Student: The target is a Paenibacillus pyridoxamine 5'-phosphate oxidase family protein: MTETTTVLSDSLLNQLKKDPFALLHTADAKDGSPTSDAISWIWPDSNERLRFGLDARSRLIANLKEKPEVCVTLFAPGTVQSLYGHVSCVTESLEAVPFQIACYEMKIESIKDAMFHGGRLCVIPEFEITYDKRAADKLDGQVFAAIRKA

The starting design is a 78-residue minibinder: MRKLTPEEREDIMLDVIARFAHSLRFYLEENGLNYFEVTLDDPKVQEILEKVTDELSEFYGLKITYDAEEGTFYFRHR

Backbone model:
């Protein structure tokens, strides 16, 4: 049975703050097809609200404006969690960042355990940065500071 | 206008690198390319870099250019 809660556990909240990574699922703005995108500029503003930094050029902006219902997938020890809710625009342009990055906020309306029966997740996905680490660290620092201040 | 310190130049250079990396990602995705399938001498990659330097030049009130022979950025006041 999938658990139906509306708030992140302390464990998920702390993991997301430490190692931000998620899949964001949206409806394509043109034909409504489900889409999935990996994101790392994700911040749990509270146990029931998530904020996302999105490059203003991303097709995700049009998707979110056309249909604000989204799903977020989190990977955690032993489990895969699906978060459902609606998004709204906090700002179209974060301050103190080197290019236009929008900030959207998701209100979590339900959380479901999406791990299949008889399975448990034994490894959480990791990623590496493909450009200068100093540049990535600086940009990430600016973006997360701006998201939290917005 | 005063000369930029080495720290100020590096700070701006990191912003250029970050924006270029994100702009290149959109180009690669649109064309179904992997990062290692393109090089800096690709005309499309050069166009992306020039657009990024132009945009950040306006943002910082500077003239930012890339010297492909030296593999470095130049910063001039406007």
């Amino acid at each position: 049975m999938t658990e139906t809660t509306t708030v992140l556990s302390d464990s998920l909240l702390n993991q997301l703050k430490k190692d931000p990574f998620a899949l964001l699922h949206t409806a394509d703005a043109k034909d409504g097809s489900p889409t999935s995108d990996a994101i790392s500029w994700i911040w749990p503003d509270s146990n029931e609200r998530l904020r996302f930094g999105l490059d203003a050029r991303s097709r995700l902006i049009a998707n979110l404006k056309e249909k604000p219902e989204v799903c977020v997938t989190l990977f955690a020890p032993g489990t895969v969690q699906s978060l459902y809710g609606h998004v709204s625009c906090v700002t179209e342009s974060l301050e103190a960042v080197p290019f236009q990055i929008a900030c959207y906020e998701m209100k979590i309306e339900s959380i479901k355990d999406a791990m299949f029966h008889g399975g448990r997740l034994c490894v959480i996905p990791e990623f590496e940065i493909t450009y200068d680490k100093r540049a990535a660290d600086k940009l990430d620092g600016q973006v997360f500071a701006a998201i939290r201040k917005a | 206008m005063r000369k930029l310190t080495p720290e100020e130049r590096e700070d701006i250079m990191l912003d250029v690198i970050a924006r270029f990396a994100h702009s290149l990602r959109f180009y690669l995705e649109e064309n179904g390319l992997n990062y290692f399938e393109v090089t800096l001498d690709d005309p499309k990659v050069q166009e992306i870099l020039e657009k990024v330097t132009d945009e950040l030049s306006e943002f910082y009130g500077l003239k930012i250019t890339y010297d492909a022979e030296e593999g470095t950025f130049y910063f001039r006041h406007r």

Where do they meet?

Tutor: The binder's first helix lies against a target helix carrying Arg134, Ala135, Lys138 and Leu139, and against target loops carrying Trp41, Arg57, Pro98, Phe99 and Tyr131. All structures and binding effects here are computed predictions rather than laboratory measurements.

Student: True or false: relative to the starting design, A18Y+F26L is predicted to favor binding.

Tutor: False; it should strongly disfavor it. In the first helix, Ala18 rests on target Leu139, while Phe26 covers target Asp55, Arg57 and Ser58. The variant has no reliable pose. Tyrosine may crowd the interface and leucine may cover less, but the effects cannot be separated.

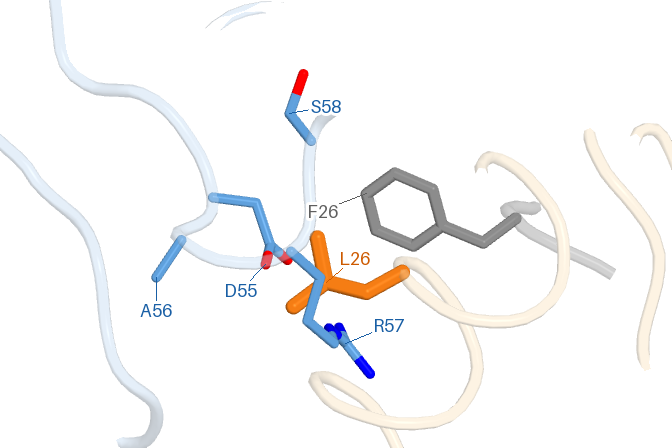
F26L, laid onto the earlier pose near target Asp55, Arg57 and Ser58, with the old side chain gray, the new one orange and target residues blue. These views use one predicted model apiece and draw its polar contacts as dashes; only those that persist from model to model count as bonds in the text.

Student: Could E10I+D15E weaken the interaction?

Tutor: Yes, it is predicted to weaken it greatly, leaving the binder's placement uncertain. Glu10 forms a salt bridge with target Arg134, which isoleucine cannot do. Asp15 touches target Pro98 and pairs with target Lys138; glutamate keeps the charge but may reach too far.

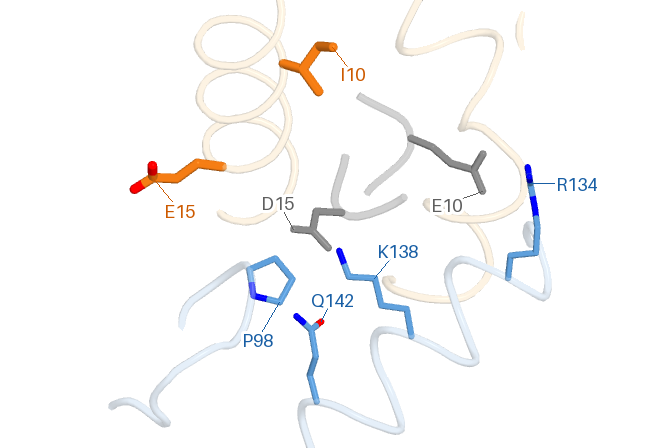
E10I+D15E, laid onto the earlier pose near target Pro98, Arg134 and Lys138.

Student: Is the A18L variant a stronger binder than the starting design?

Tutor: No, it is modelled as far weaker, with no dependable pose. Leucine might seem a natural partner for target Leu139, but alanine's methyl group already reaches it. A larger side chain probably holds the helix away.

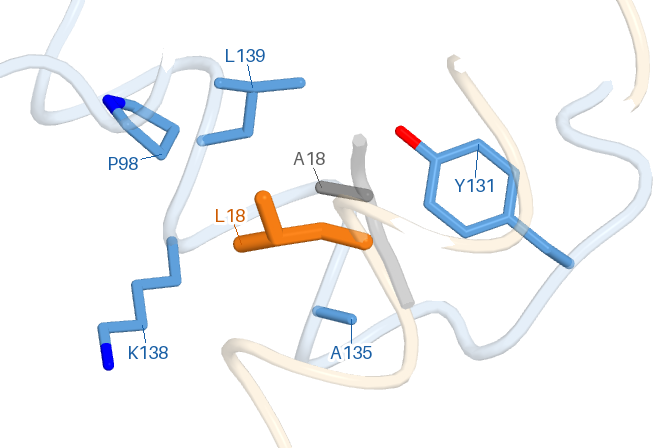
A18L among target Tyr131, Ala135 and Leu139.

Student: Does R19E+F26I enhance binding?

Tutor: No, predicted binding drops sharply. Arg19 lies on target Phe99, close to the like charge of target Arg57, so glutamate looks sensible. Yet it may suit the aromatic neighbor poorly, and isoleucine gives up Phe26's broad ring. Without a trustworthy pose, either could be responsible.

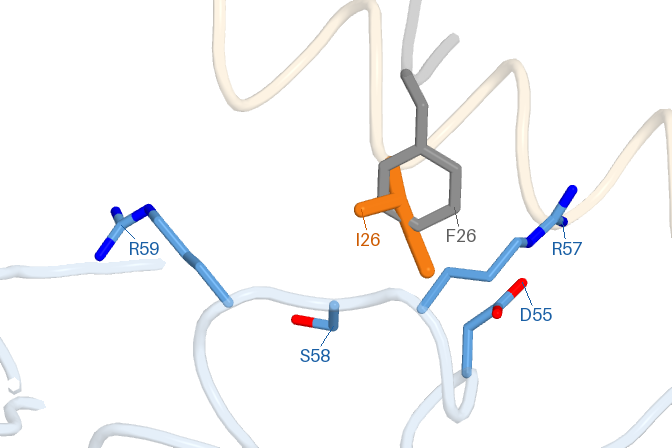
F26I, laid onto the earlier pose near target Asp55, Arg57 and Ser58.

Student: True or false: L14Y+S23Y would favor binding.

Tutor: False; the prediction is much worse and offers no settled arrangement. Leu14 nestles against target Arg134, Ala135 and Lys138, and Ser23 hydrogen-bonds to target Arg57. Either site may lack room for tyrosine.

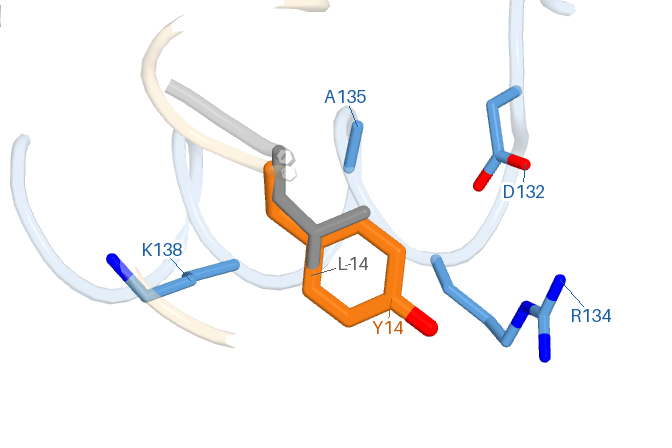
L14Y beside target Arg134, Ala135 and Lys138.

Student: Could R19K+A21L weaken the interaction?

Tutor: Yes, it likely does. Arg19 leans on target Phe99, whereas lysine only grazes it and Pro98. Leu21 meets target Tyr131 just as alanine does, while binder Phe26 loses target Asp55 and Ser58. Looser packing may explain the decline, though I cannot assign it to one change.

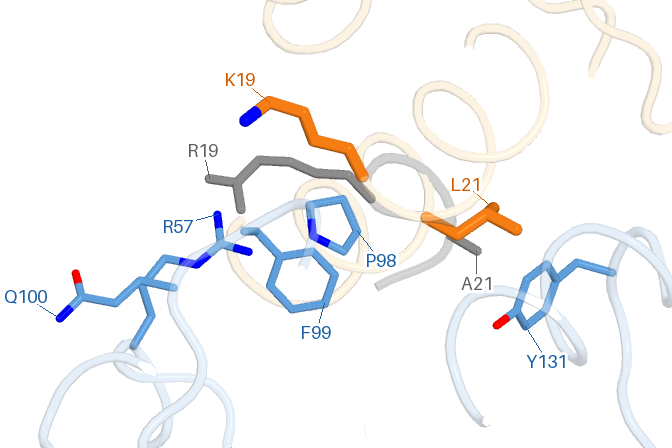
R19K+A21L near target Pro98, Phe99 and Tyr131.

Student: Is N31L+I48V a stronger binder than the starting design?

Tutor: Yes, it is predicted to be stronger, and becomes the best design so far. Neither position, in the first and second helices respectively, keeps contact with the target before or after. Elsewhere, binder His22 gains packing on target Tyr131, and binder Arg19 is no longer close to target Arg57. Binder Glu55 gains a salt bridge with target Arg134, though it also nears the like-charged target Asp132. Perhaps the helices settle differently.

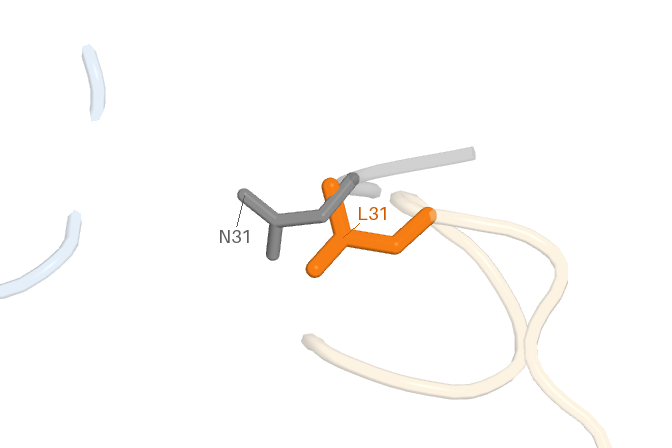
N31L, with the old binder laid onto the new pose and no target residue close enough to draw.

Student: Keeping those changes, does A18W+F59N enhance binding?

Tutor: No, it is expected to reduce binding severely, and no clear pose emerges. Tryptophan puts great bulk where Ala18 meets target Leu139. Phe59, in the second helix, rests on target Thr130 and Tyr131, and small, polar asparagine would struggle to replace that ring.

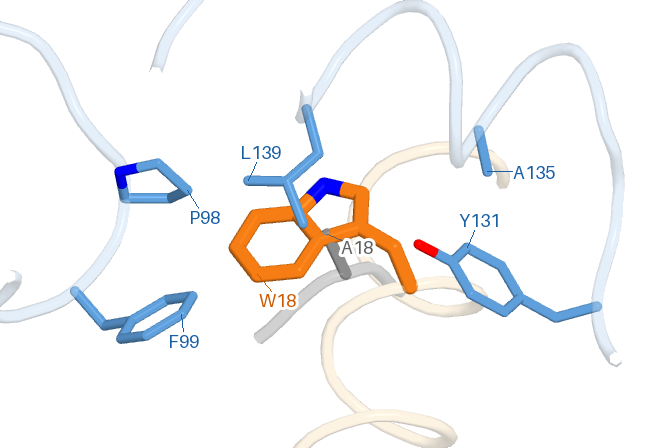
A18W among target Phe99, Tyr131, Ala135 and Leu139.

Student: True or false: relative to the best design so far, E30V would favor binding.

Tutor: False; it is computed to disfavor it. Neither residue holds a steady target contact, so the interface offers no explanation. Valine's poorer fit to helices could matter in this first-helix position.

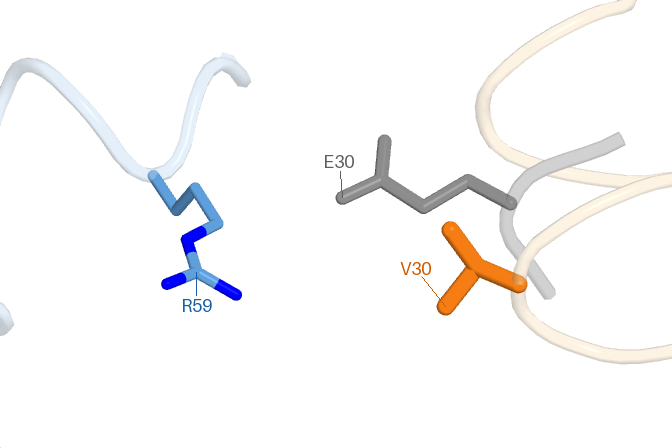
E30V near target Arg59.

Student: Could H22Q+F26G weaken the interaction?

Tutor: Yes, greatly, according to the prediction. His22 sits among target Trp41, Phe99, Tyr131 and Leu139. Glutamine retains the others but loses both packing and a hydrogen bond with Tyr131. Glycine abandons Phe26's contact with target Arg57 and may loosen the helix. Binder Phe59 also shifts from target Tyr131 to Pro98, and binder Glu55 loses its salt bridge.

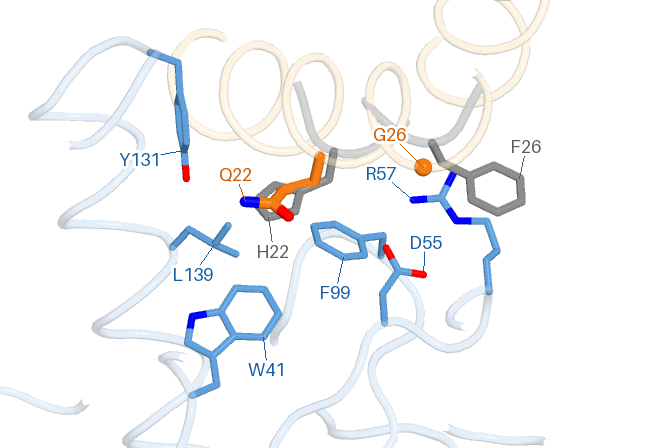
H22Q+F26G near target Trp41, Arg57, Phe99 and Tyr131.

Student: Is H22F a stronger binder than the best design so far?

Tutor: Yes, it is modelled as stronger, and is carried forward. Phenylalanine keeps histidine's packing against target Trp41, Phe99, Tyr131 and Leu139, while giving up the hydrogen bond to Tyr131. Binder Phe59 also picks up target Asp132. This largely aromatic pocket seems to value a nonpolar ring above that bond.

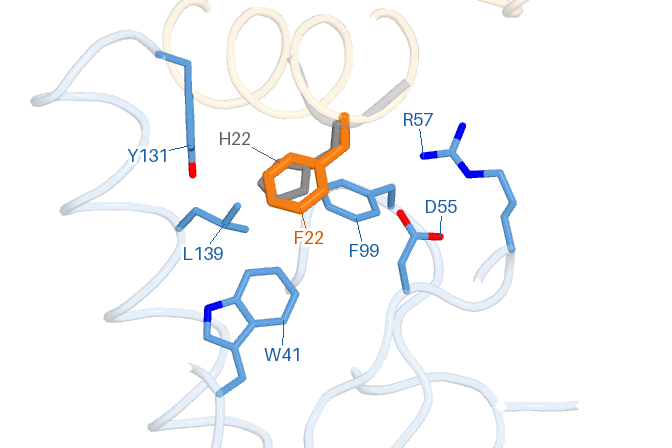
H22F among target Trp41, Phe99, Tyr131 and Leu139.

Student: Does I12L enhance binding further?

Tutor: No, it lowers predicted binding. Neither side chain at this first-helix position stays in touch with the target. Binder Arg19 gains packing and a backbone hydrogen bond at target Pro98, while binder Phe59 loses target Thr130. That trade does not clearly explain the result.

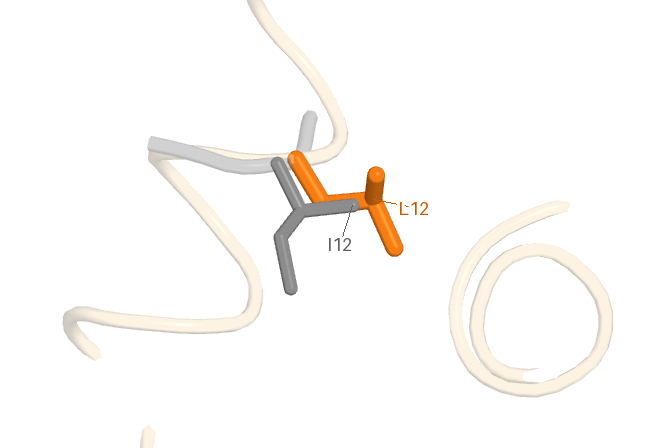
I12L, with no target residue close enough to draw.

Student: True or false: A18K would favor binding.

Tutor: False; binding is predicted to suffer badly, and the pose becomes unreliable. Lysine brings length and charge to the spot where Ala18 touches target Leu139. Since uncharged leucine also fares badly, size is the likeliest shared problem.

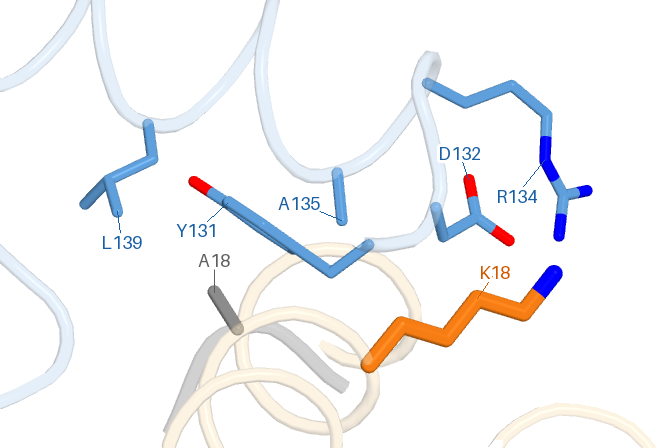
A18K, laid onto the earlier pose near target Tyr131, Ala135 and Leu139.

Student: Could E10Y weaken the interaction?

Tutor: Yes, it likely weakens it. In the best design so far, Glu10 only brushes target Arg134, as does tyrosine. However, binder Glu55 loses its salt bridge to that arginine and binder Phe59 loses target Thr130, although binder Arg19 gains target Pro98. Acidic company may suit Arg134 better.

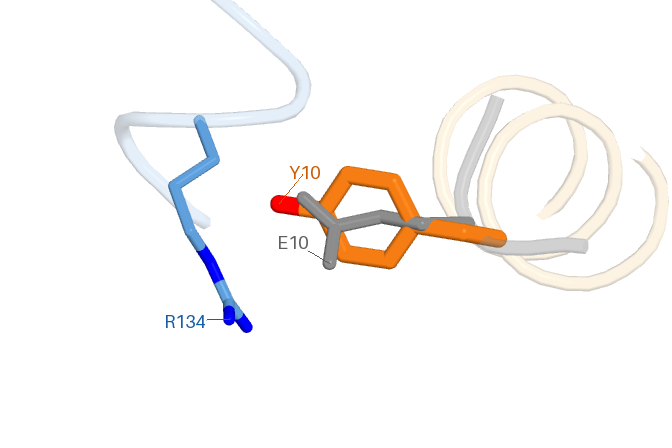
E10Y beside target Arg134.

Student: Is L14A+S23F a stronger binder than the best design so far?

Tutor: No, it is computed to be much weaker, without a credible pose. Alanine would lose much of Leu14's packing on target Arg134, Ala135 and Lys138. Phenylalanine adds bulk and cannot make Ser23's hydrogen bond to target Arg57. Either could be costly.

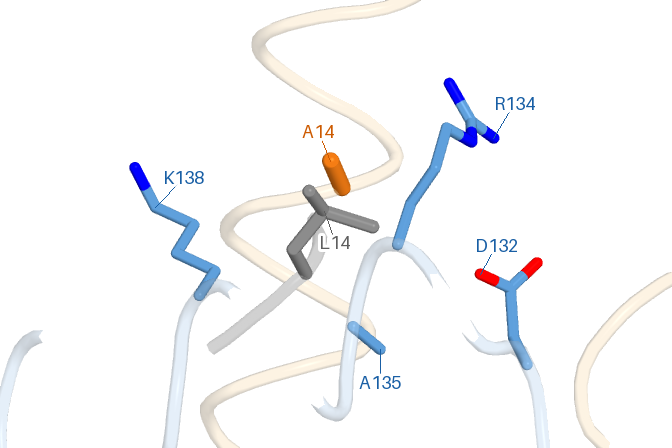
L14A beside target Arg134, Ala135 and Lys138.

Student: Does F22H+F75A enhance binding?

Tutor: No, it reduces predicted binding dramatically. Histidine recovers the hydrogen bond to target Tyr131 but loses phenylalanine's packing there, while binder Glu10 regains its salt bridge. Position 75, in the third strand, has no lasting target contact either way. The drop exceeds the earlier gain from H22F, suggesting that Phe75 may support the binder's fold.

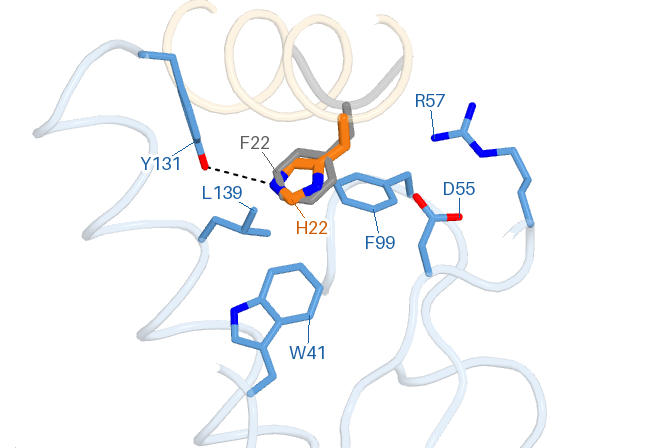
F22H among target Trp41, Phe99, Tyr131 and Leu139.

Student: True or false: R19I+K51E would favor binding.

Tutor: True; predicted binding improves, so both changes are kept. Arg19 packs against target Phe99, whereas isoleucine engages Pro98 too, plausibly suiting that nonpolar patch. Position 51, in the second helix, stays off the target with either charge. Binder Glu10 again pairs with target Arg134. Neither change is tested alone, so the credit belongs to the pair.

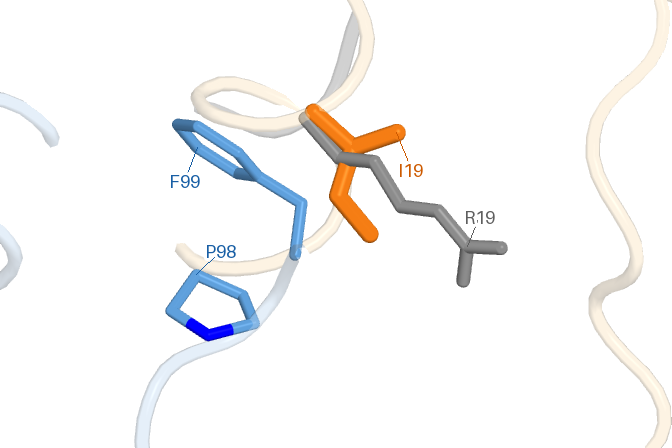
R19I beside target Pro98 and Phe99.

Student: Which design is best overall?

Tutor: The one carrying R19I+H22F+N31L+I48V+K51E, predicted to bind far better than the start, with a confidently modelled interface: MRKLTPEEREDIMLDVIAIFAFSLRFYLEELGLNYFEVTLDDPKVQEVLEEVTDELSEFYGLKITYDAEEGTFYFRHR

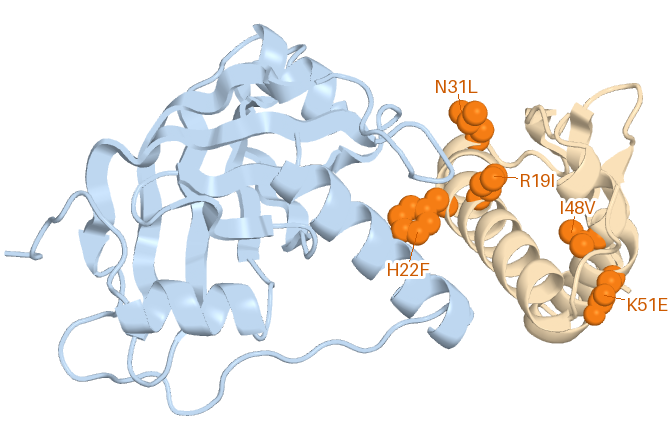
The final complex, with the target pale blue, the binder pale orange and side chains that differ from the start as orange spheres.

Student: What does this target want from a binder?

Tutor: The predictions favor a helix with a close-fitting nonpolar face. The clearest evidence is for small Ala18 against target Leu139 and aromatic Phe22 among target Trp41, Phe99, Tyr131 and Leu139. They also favor acidic Glu10 near target Arg134.

Other preferences rest on paired changes and are less certain: medium-sized Leu14 against the target helix, nonpolar Ile19 on target Pro98 and Phe99, and small, polar Ser23 beside target Arg57. So do the rings of Phe26, by target Arg57, and Phe59, on target Tyr131. In the final model, binder Asp11 and Asp15 pair with target Lys138, and binder Glu55 with target Arg134.

The predictions discourage bulk at position 18, polar replacements at 22, and probably large rings at 23 or loss of the ring at 26. They also caution against treating positions away from the target as free, since even I12L and E30V reduce computed binding.